Scientist: The target is an HTH araC/xylS-type domain-containing protein from Chryseobacterium, possibly just one domain of it: MFNEIRDIVEDKAYYKDVGFTISQLSNILKSNNLYISKAIKLNGFSNFSHYLNTCRIENVKKLLQENDISKVTLMYIYTESGFSNQSTFNRVFKQIEGVTPSEYLTNLNIEE

The starting nanobody, numbered sequentially like the target, is: QVQLQESGGGLVQAGGSLRLSCAASGRTGSINAVGWFRQAPGKEREFVAAIRMIRGGTKYVDSVKGRFTISRDNSKNTVYLEMNSLKPEDTAVYYCGAISRYYRRWSEEERYNYWGQGTQVTVSS

Structure prediction before any mutation:
């Protein structure tokens, strides 16, 4: 079950869809919310939101690595990763990474 | 969620070279830094080197500066430790670790969320 969830959410990049829901995932997989929730929890995530947001933050970090940040805004990066606004992005980023996006970016340039 | 596997250890004469590999699998996009630590018999695990996975940046313990080089290959999710001019005092089990959260204090083993099983390096005199 989780391999099928990962194929839809991660490989097909449905995490980038701002409005993507567990019910939509259930419909695609011809399953139900309870079974999908259980599979997600068994694979180390607290719930669907935690899993989805983890995928989104991983893409944010990938784009920060791949892009010249003097030419691409943070708004572009988090929007491309499935976040609709900065306040949600900031909260989720801190929740997963333990620091704000600003602190994270500042620390990328610090040597030891 | 992240698995690490070390390889490349072995027996080498003093002055020789080895290249260790740390292959990461699972949720590798969560990794912010990878570090190498080593533990000799009867001693505590000590920091050797670390590298940031985003925008580089490296740190070394003073005793290996100029002899060891840490690097990464993002396409293979692999971090390398190239060890040159090896000395008998470098003999240890070498462990790679990964930090999946804020990576300050990355020379402190308590910051590391995931660990490999270790690879033995033995330097004969």
């Amino acid at each position: 079950m989780f391999n099928e969830i990962r194929d839809i959410v991660e490989d097909k990049a449905y995490y980038k869809d701002v409005g993507f829901t567990i019910s939509q995932l259930s419909n695609i997989l011809k399953s139900n919310n309870l079974y999908i929730s259980k599979a997600i929890k068994l694979n180390g995530f607290s719930n669907f939101s935690h899993y989805l947001n983890t995928c989104r933050i991983e893409n944010v970090k990938k784009l920060l690595q791949e892009n010249d940040i003097s030419k691409v805004t943070l708004m572009y990066i988090y929007t491309e990763s499935g976040f609709s606004n900065q306040s949600t992005f900031n909260r989720v980023f801190k929740q997963i990474e333990g620091v704000t996006p600003s602190e994270y970016l500042t620390n990328l340039n610090i040597e030891e | 969620q992240v698995q690490l596997q070390e390889s490349g250890g072995g027996l080498v004469q003093a002055g020789g070279s080895l290249r260790l590999s740390c292959a990461a699998s699972g949720r590798t996009g969560s990794i912010n830094a990878v570090g190498w630590f080593r533990q000799a018999p009867g001693k505590e695990r000590e920091f050797v080197a670390a590298i940031r996975m985003i925008r580089g940046g490296t740190k070394y313990v003073d005793s290996v500066k100029g002899r060891f080089t840490i690097s990464r290959d993002n396409s293979k999710n692999t971090v390398y430790l190239e060890m040159n001019s090896l000395k008998p005092e470098d003999t240890a089990v070498y462990y790679c670790g990964a930090i999946s959260r804020y990576y300050r204090r990355w020379s402190e083993e308590e910051r590391y969320n995931y660990w490999g099983q270790g690879t033995q390096v033995t330097v004969s005199s």

Where does it sit?

Colleague: On a largely helical surface that includes target Glu58, Lys61, Gln65, Glu97, Tyr104 and Leu108, with all three CDRs in contact. All structures and binding outcomes here are computational predictions, not measurements. The best design so far serves as the reference.

Scientist: What does Gly29Asp in CDR1 do?

Colleague: It ranks lower. Gly29 hydrogen-bonds through its backbone to target Lys61, and the mutant has no reliable pose. Aspartate may be repelled by nearby target Glu58.

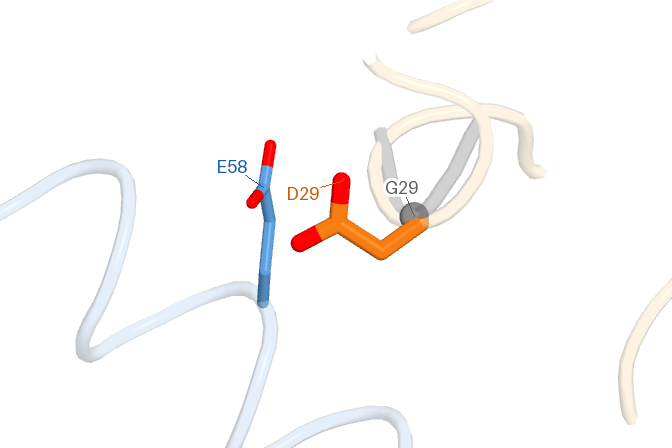
Gly29Asp overlaid on the reference pose near target Glu58, with the old side chain gray, the new orange and target residues blue. Throughout, dashed lines are the polar contacts of just the one model drawn; the text counts only contacts that most of the models share.

Scientist: And Arg27Leu, in the same loop?

Colleague: A predicted loss. Arg27 forms salt bridges with target Glu10 and Glu58 and rests against Phe45. Leucine cannot pair with those acids, which may explain why no convincing pose emerges.

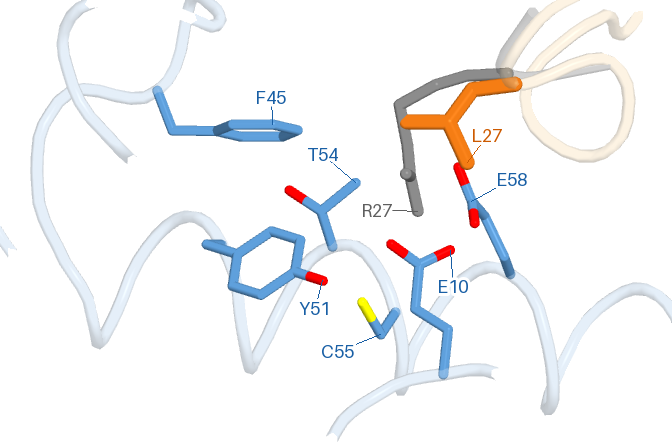
Arg27Leu overlaid near target Glu10, Phe45 and Glu58.

Scientist: What about Arg55Val and Lys59Arg in CDR2, with Ser100Arg in CDR3?

Colleague: That mutant underperforms in silico. Arg55 lies against target Leu108 and Lys59 against Glu112, while Ser100 grazes Glu97. The new pose is uncertain, and no single swap can be blamed.

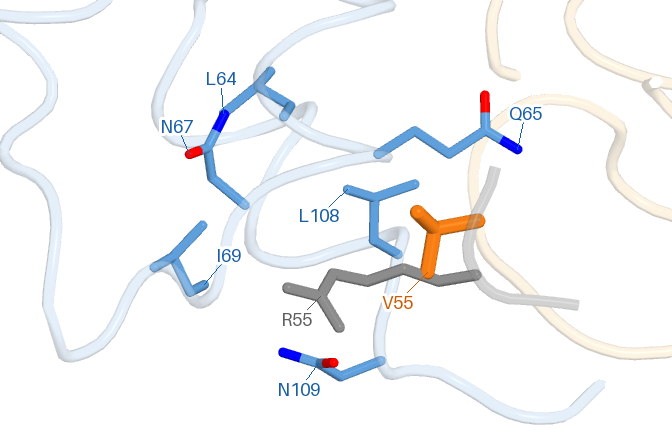
Arg55Val overlaid near target Leu64, Asn67 and Leu108.

Scientist: Tyr102Gln, in CDR3?

Colleague: It ranks higher and becomes the reference. Glutamine keeps tyrosine's contact with target Val99 but loses its hydrogen bonds to Glu97 and Asn107. Binder Tyr103 now engages target Tyr104, and framework Asn74 bonds to target Gln65, so the benefit may come from that resettling.

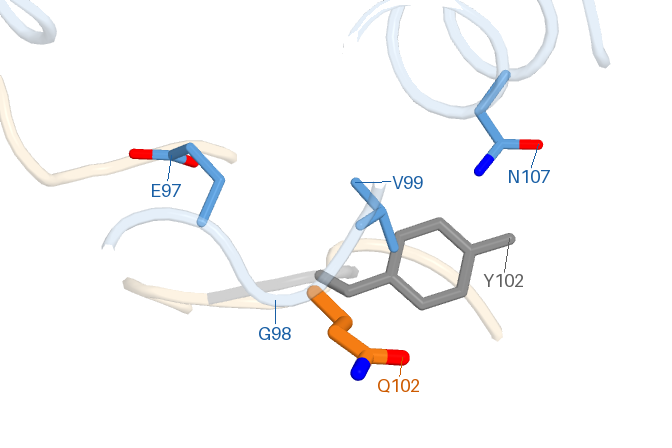
Tyr102Gln beside target Glu97, Val99 and Asn107.

Scientist: Arg27Lys, Asn32Asp and Arg101Phe together?

Colleague: A large predicted loss, with no dependable pose. Besides Arg27's salt bridges, this disturbs CDR1's Asn32, which hydrogen-bonds to target Lys61 and Glu97. Aspartate lacks the amide's hydrogen-bond donor and might repel Glu97. Arg101 only skims the target.

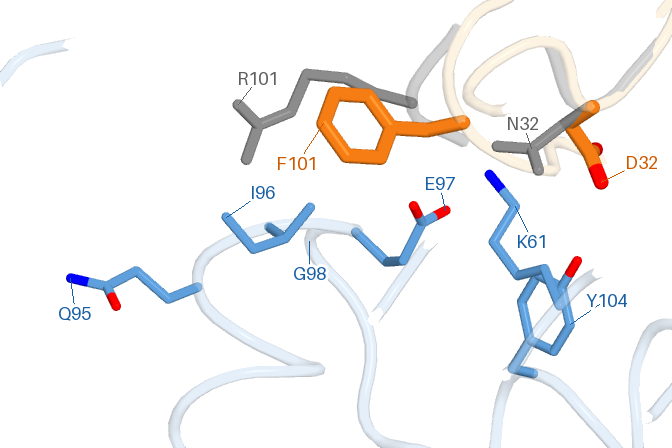
Arg101Phe and Asn32Asp overlaid near target Lys61, Ile96 and Glu97.

Scientist: How about Arg52Asn, Arg104Pro and Arg105Gly?

Colleague: The mutant is predicted to bind better, and all three swaps stay. Arg52's bonds to the backbone of target Asn107, Leu108 and Ile110 go, as do the links from Arg104 and Arg105 to target Glu112. Binder Trp106 gains packing against target Glu111, and Gln1 a bond to target Asn43, but the contacts don't readily explain the gain.

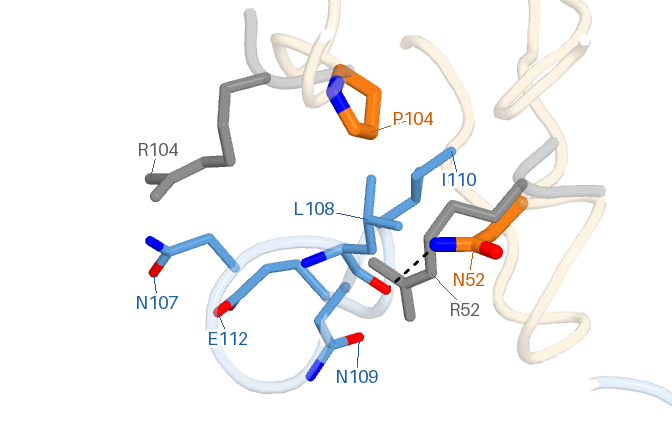
Arg52Asn and Arg104Pro near target Asn107, Leu108 and Glu112.

Scientist: Arg27Lys with Met53Ile?

Colleague: It ranks far lower, and its placement is unreliable. Lysine keeps the charge but may not span target Glu10 and Glu58 as arginine's broad tip does. Branched isoleucine could also disturb Met53's backbone bond to target Gln65.

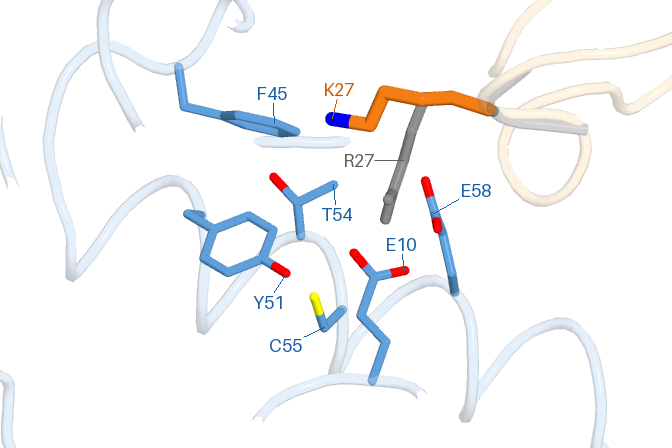
Arg27Lys overlaid near target Glu10, Phe45 and Glu58.

Scientist: Take Arg27Met, Ser30Ile, Gly57Glu and Thr58Arg.

Colleague: They underperform badly in silico, leaving no trustworthy pose. Methionine cannot make Arg27's salt bridges, and Ser30 has a backbone bond to target Lys61 at stake. Binder positions 57 and 58 merely brush the target's acidic tail. The swaps' separate effects are unknown.

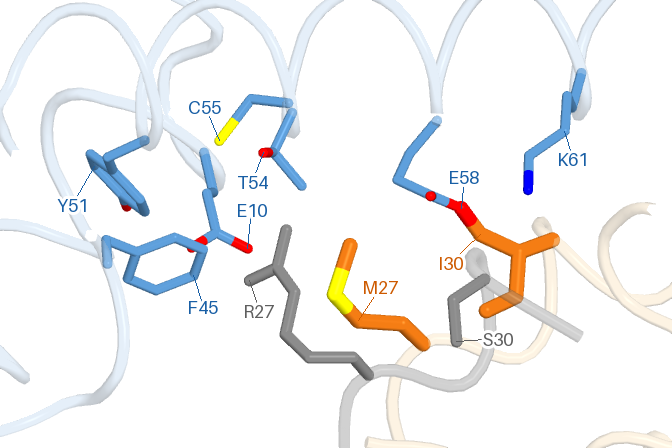
Arg27Met and Ser30Ile near target Glu10, Glu58 and Lys61.

Scientist: Arg55Tyr, Gly57Thr and Arg101Tyr?

Colleague: A large predicted loss, again without a settled pose. In this reference, Arg55 leans on target Leu108, Gly57 grazes Glu111, and Arg101 pairs with target Glu58 and Glu97. Removing two positive charges near acidic residues may contribute.

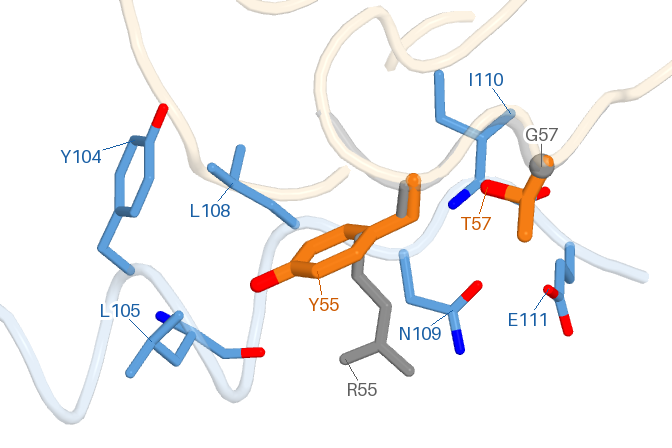
Arg55Tyr and Gly57Thr overlaid near target Leu108 and Glu111.

Scientist: What of Pro104Tyr with Trp106Phe?

Colleague: The pair is predicted to bind much worse. Pro104 hardly meets target Asn107, and Trp106 rests on Glu111. Losing proline's rigidity might reshape CDR3, but the mutant's pose is too doubtful to tell.

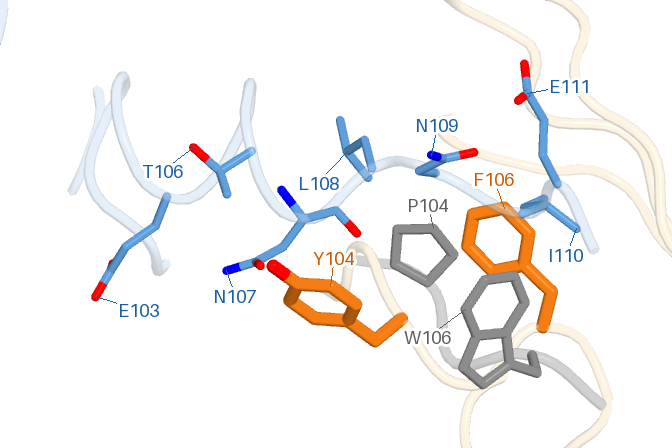
Trp106Phe and Pro104Tyr overlaid near target Asn107 and Glu111.

Scientist: Arg101Lys, Gln102Phe, Tyr103Lys and Glu108Arg?

Colleague: This mutant outperforms the reference in silico and replaces it. Where Gln102 only grazes target Glu97, Phe102 makes a backbone-to-backbone bond with it and nestles against target Val99, Tyr104 and Asn107. That plausibly offsets the salt bridges lost at binder position 101, though no swap is isolated. Lys103 and Arg108 make no lasting contact.

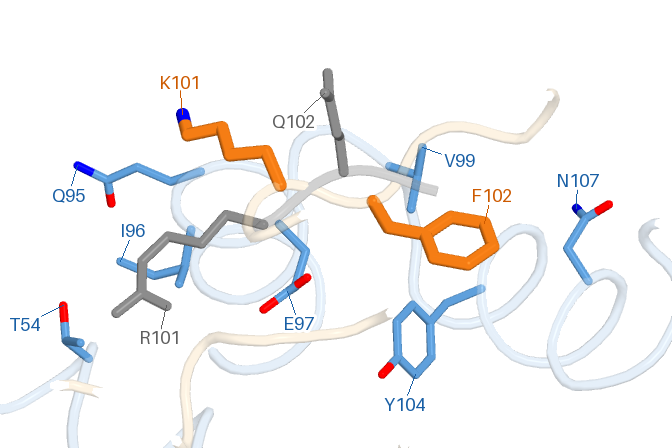
Arg101Lys and Gln102Phe near target Glu97, Val99 and Tyr104.

Scientist: Then Lys101Arg, Trp106Arg, Glu109Gln and Arg111Asn?

Colleague: A predicted gain, so all four carry forward. Arg101 bonds to the backbone of target Gln95 and Ile96, which lysine only skims. Arg106 pairs with target Glu112, whereas the tryptophan has no stable contact by now. Either could help, while binder positions 109 and 111 stay off the interface.

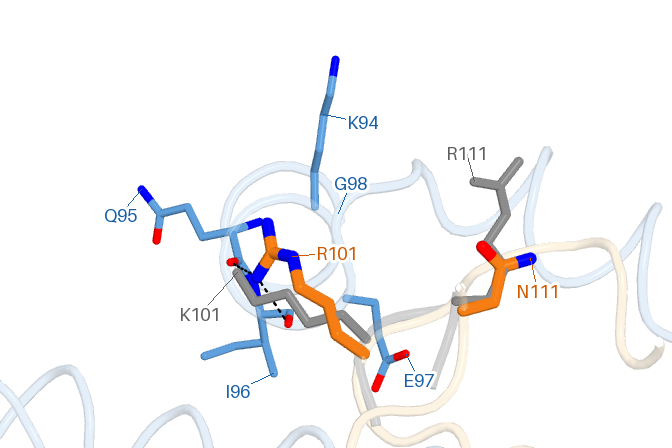
Lys101Arg and Arg111Asn, with target Gln95, Ile96 and Glu97.

Scientist: Ser100Val alone?

Colleague: It ranks about level, so the reference stands. Both side chains scarcely reach target Glu97, and the contacts gained and lost elsewhere seem to cancel.

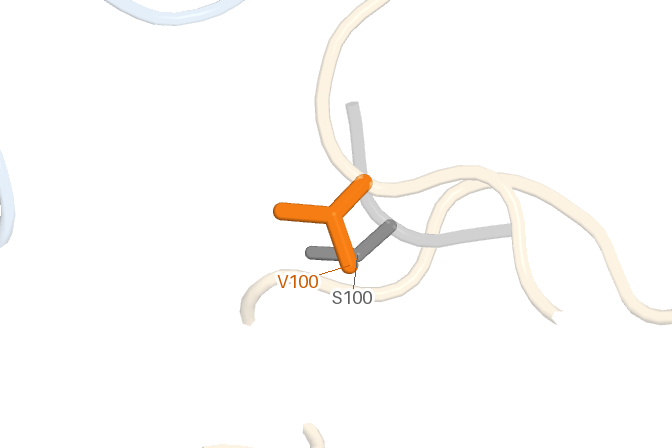
Ser100Val, with no target residue near enough to draw.

Scientist: Thr58Pro with Phe102Tyr?

Colleague: That ranks far lower. The pose shifts, and Tyr102 keeps target Val99 but loses the ring's packing against target Tyr104 and Asn107. CDR2 also loses bonds to target Leu64, Gln65 and Asn67. The added hydroxyl or the proline, which itself has no steady contact, could be responsible.

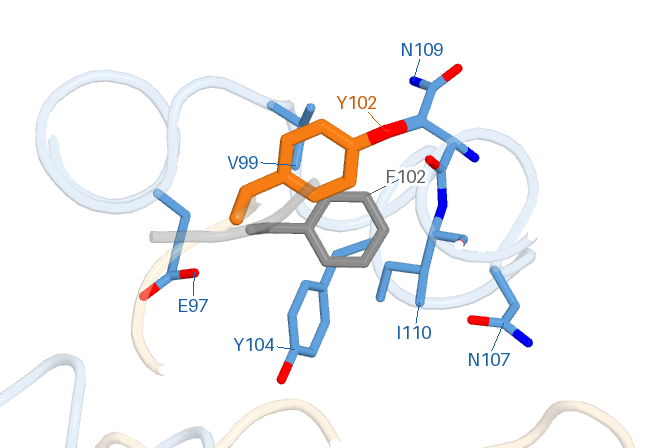
Phe102Tyr near target Glu97, Val99, Tyr104 and Asn107.

Scientist: Arg101Asn and Ser107Asp?

Colleague: The mutant is predicted to bind better and is the new reference. Asn101 gives up arginine's bonds to target Gln95 and Ile96, and binder position 107 has no steady contact either way. However, Asn52 now hydrogen-bonds to target Glu111 and Arg106 packs against it, suggesting an indirect benefit.

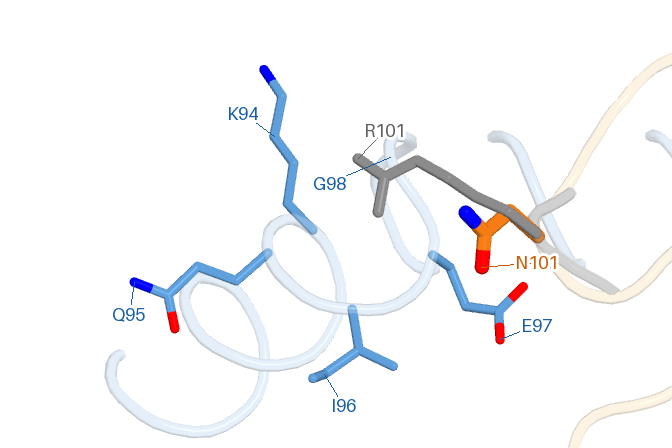
Arg101Asn near target Gln95, Ile96 and Glu97.

Scientist: Gly29Arg, Ile54Thr and Pro104Thr?

Colleague: A large predicted loss. Arg29 reaches target Glu58 but sits near the like charge of Lys62. Ile54 lies against target Lys61, Leu64, Gln65 and Leu108, and the smaller, polar threonine loses Lys61 while bonding to target Tyr104. Thr104 remains peripheral. Repulsion and poorer packing may both count.

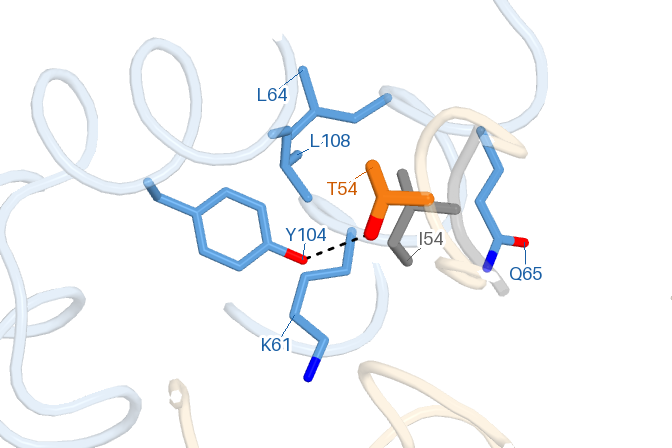
Ile54Thr among target Lys61, Leu64, Gln65, Tyr104 and Leu108.

Scientist: What does Asn32Tyr do?

Colleague: It underperforms by a wide margin in silico. Asn32 hydrogen-bonds to target Lys61, Glu97 and Tyr104. Tyrosine trades those bonds for one to target Glu111 and packing against Leu108, and binder Phe102 loses its backbone pairing with Glu97. The spot seems to need a compact amide.

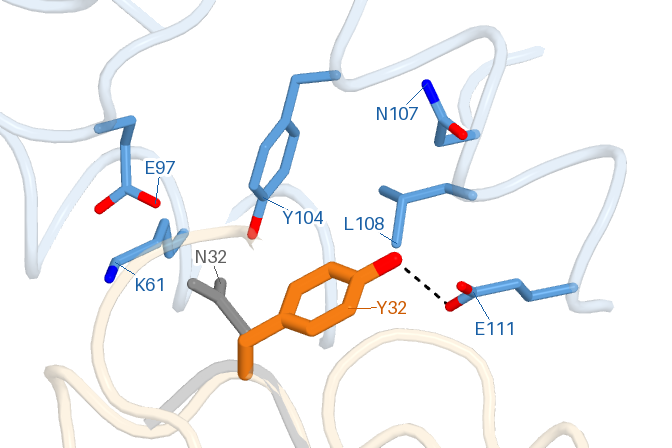
Asn32Tyr among target Lys61, Glu97, Tyr104 and Glu111.

Scientist: Phe102Leu with Arg106Trp?

Colleague: It is predicted to bind much worse. Leucine still touches target Tyr104 and Asn107 but loses Val99 and the backbone bonds to Glu97. Tryptophan forfeits the salt bridge Arg106 now makes with target Glu111. Both losses probably matter.

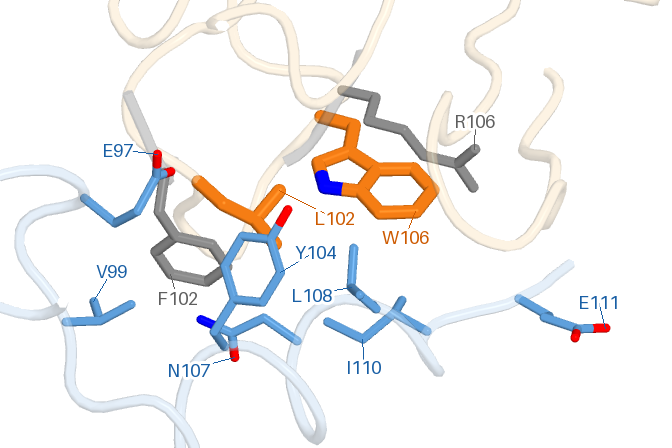
Phe102Leu and Arg106Trp near target Glu97, Val99, Tyr104 and Glu111.

Scientist: And Arg106Asn by itself?

Colleague: It ranks lower. The short, neutral side chain hardly reaches target Glu111, and binder Asn52 loses its bond there too. That suggests arginine's charge and length help hold this edge.

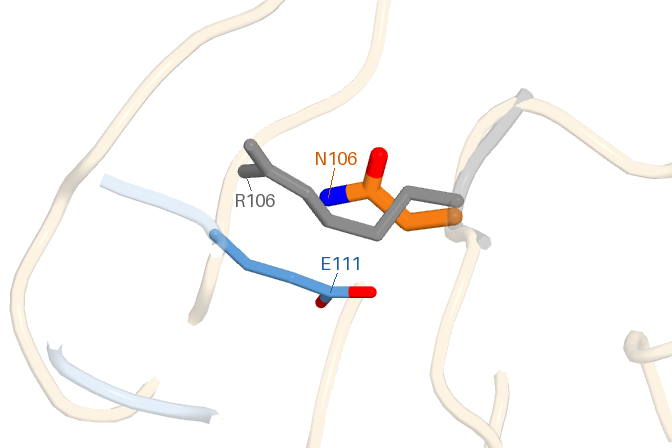
Arg106Asn beside target Glu111.

Scientist: Which design comes out best overall?

Colleague: The reference formed by adding Arg101Asn and Ser107Asp. It ranks far higher than the start, with a confidently predicted interface: QVQLQESGGGLVQAGGSLRLSCAASGRTGSINAVGWFRQAPGKEREFVAAINMIRGGTKYVDSVKGRFTISRDNSKNTVYLEMNSLKPEDTAVYYCGAISNFKPGRDRQENYNYWGQGTQVTVSS

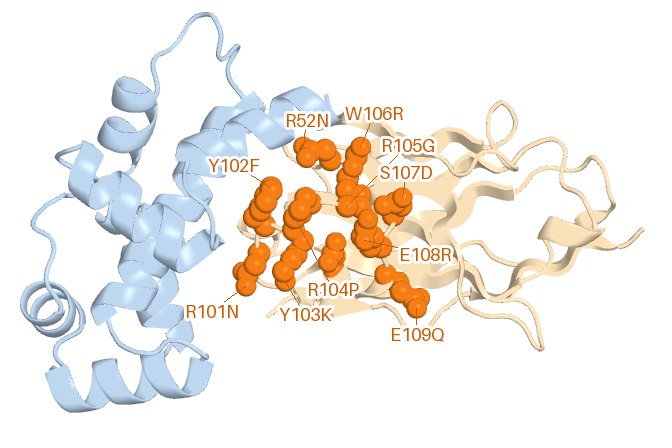
The final complex, with the target pale blue, the binder pale orange and side chains that differ from the start as orange spheres.

Scientist: So what does this target want from a binder?

Colleague: The predictions favor arginine at binder position 27, bridging target Glu10 and Glu58, and a compact amide at 32, bonding to target Lys61, Glu97 and Tyr104. At the other acidic edge, they favor Arg106 on target Glu111, supported by Asn52.

The best design also has hydrophobic Ile54 against target Leu64 and Leu108, Arg55 bonding to the target's backbone, and Phe102 against target Val99 and Tyr104. The evidence for those three comes from combined swaps, so it is less direct. Backbone bonds from binder Ser30 and Met53 to target Lys61 and Gln65 complete the fit.

The predictions argue against replacing Arg27, putting a charged side chain on binder position 29, adding bulk at 32, or shortening and neutralizing Arg106. More positive charge is not automatically better, since mutants that shed arginines at binder positions 52, 101, 104 and 105 can rank higher.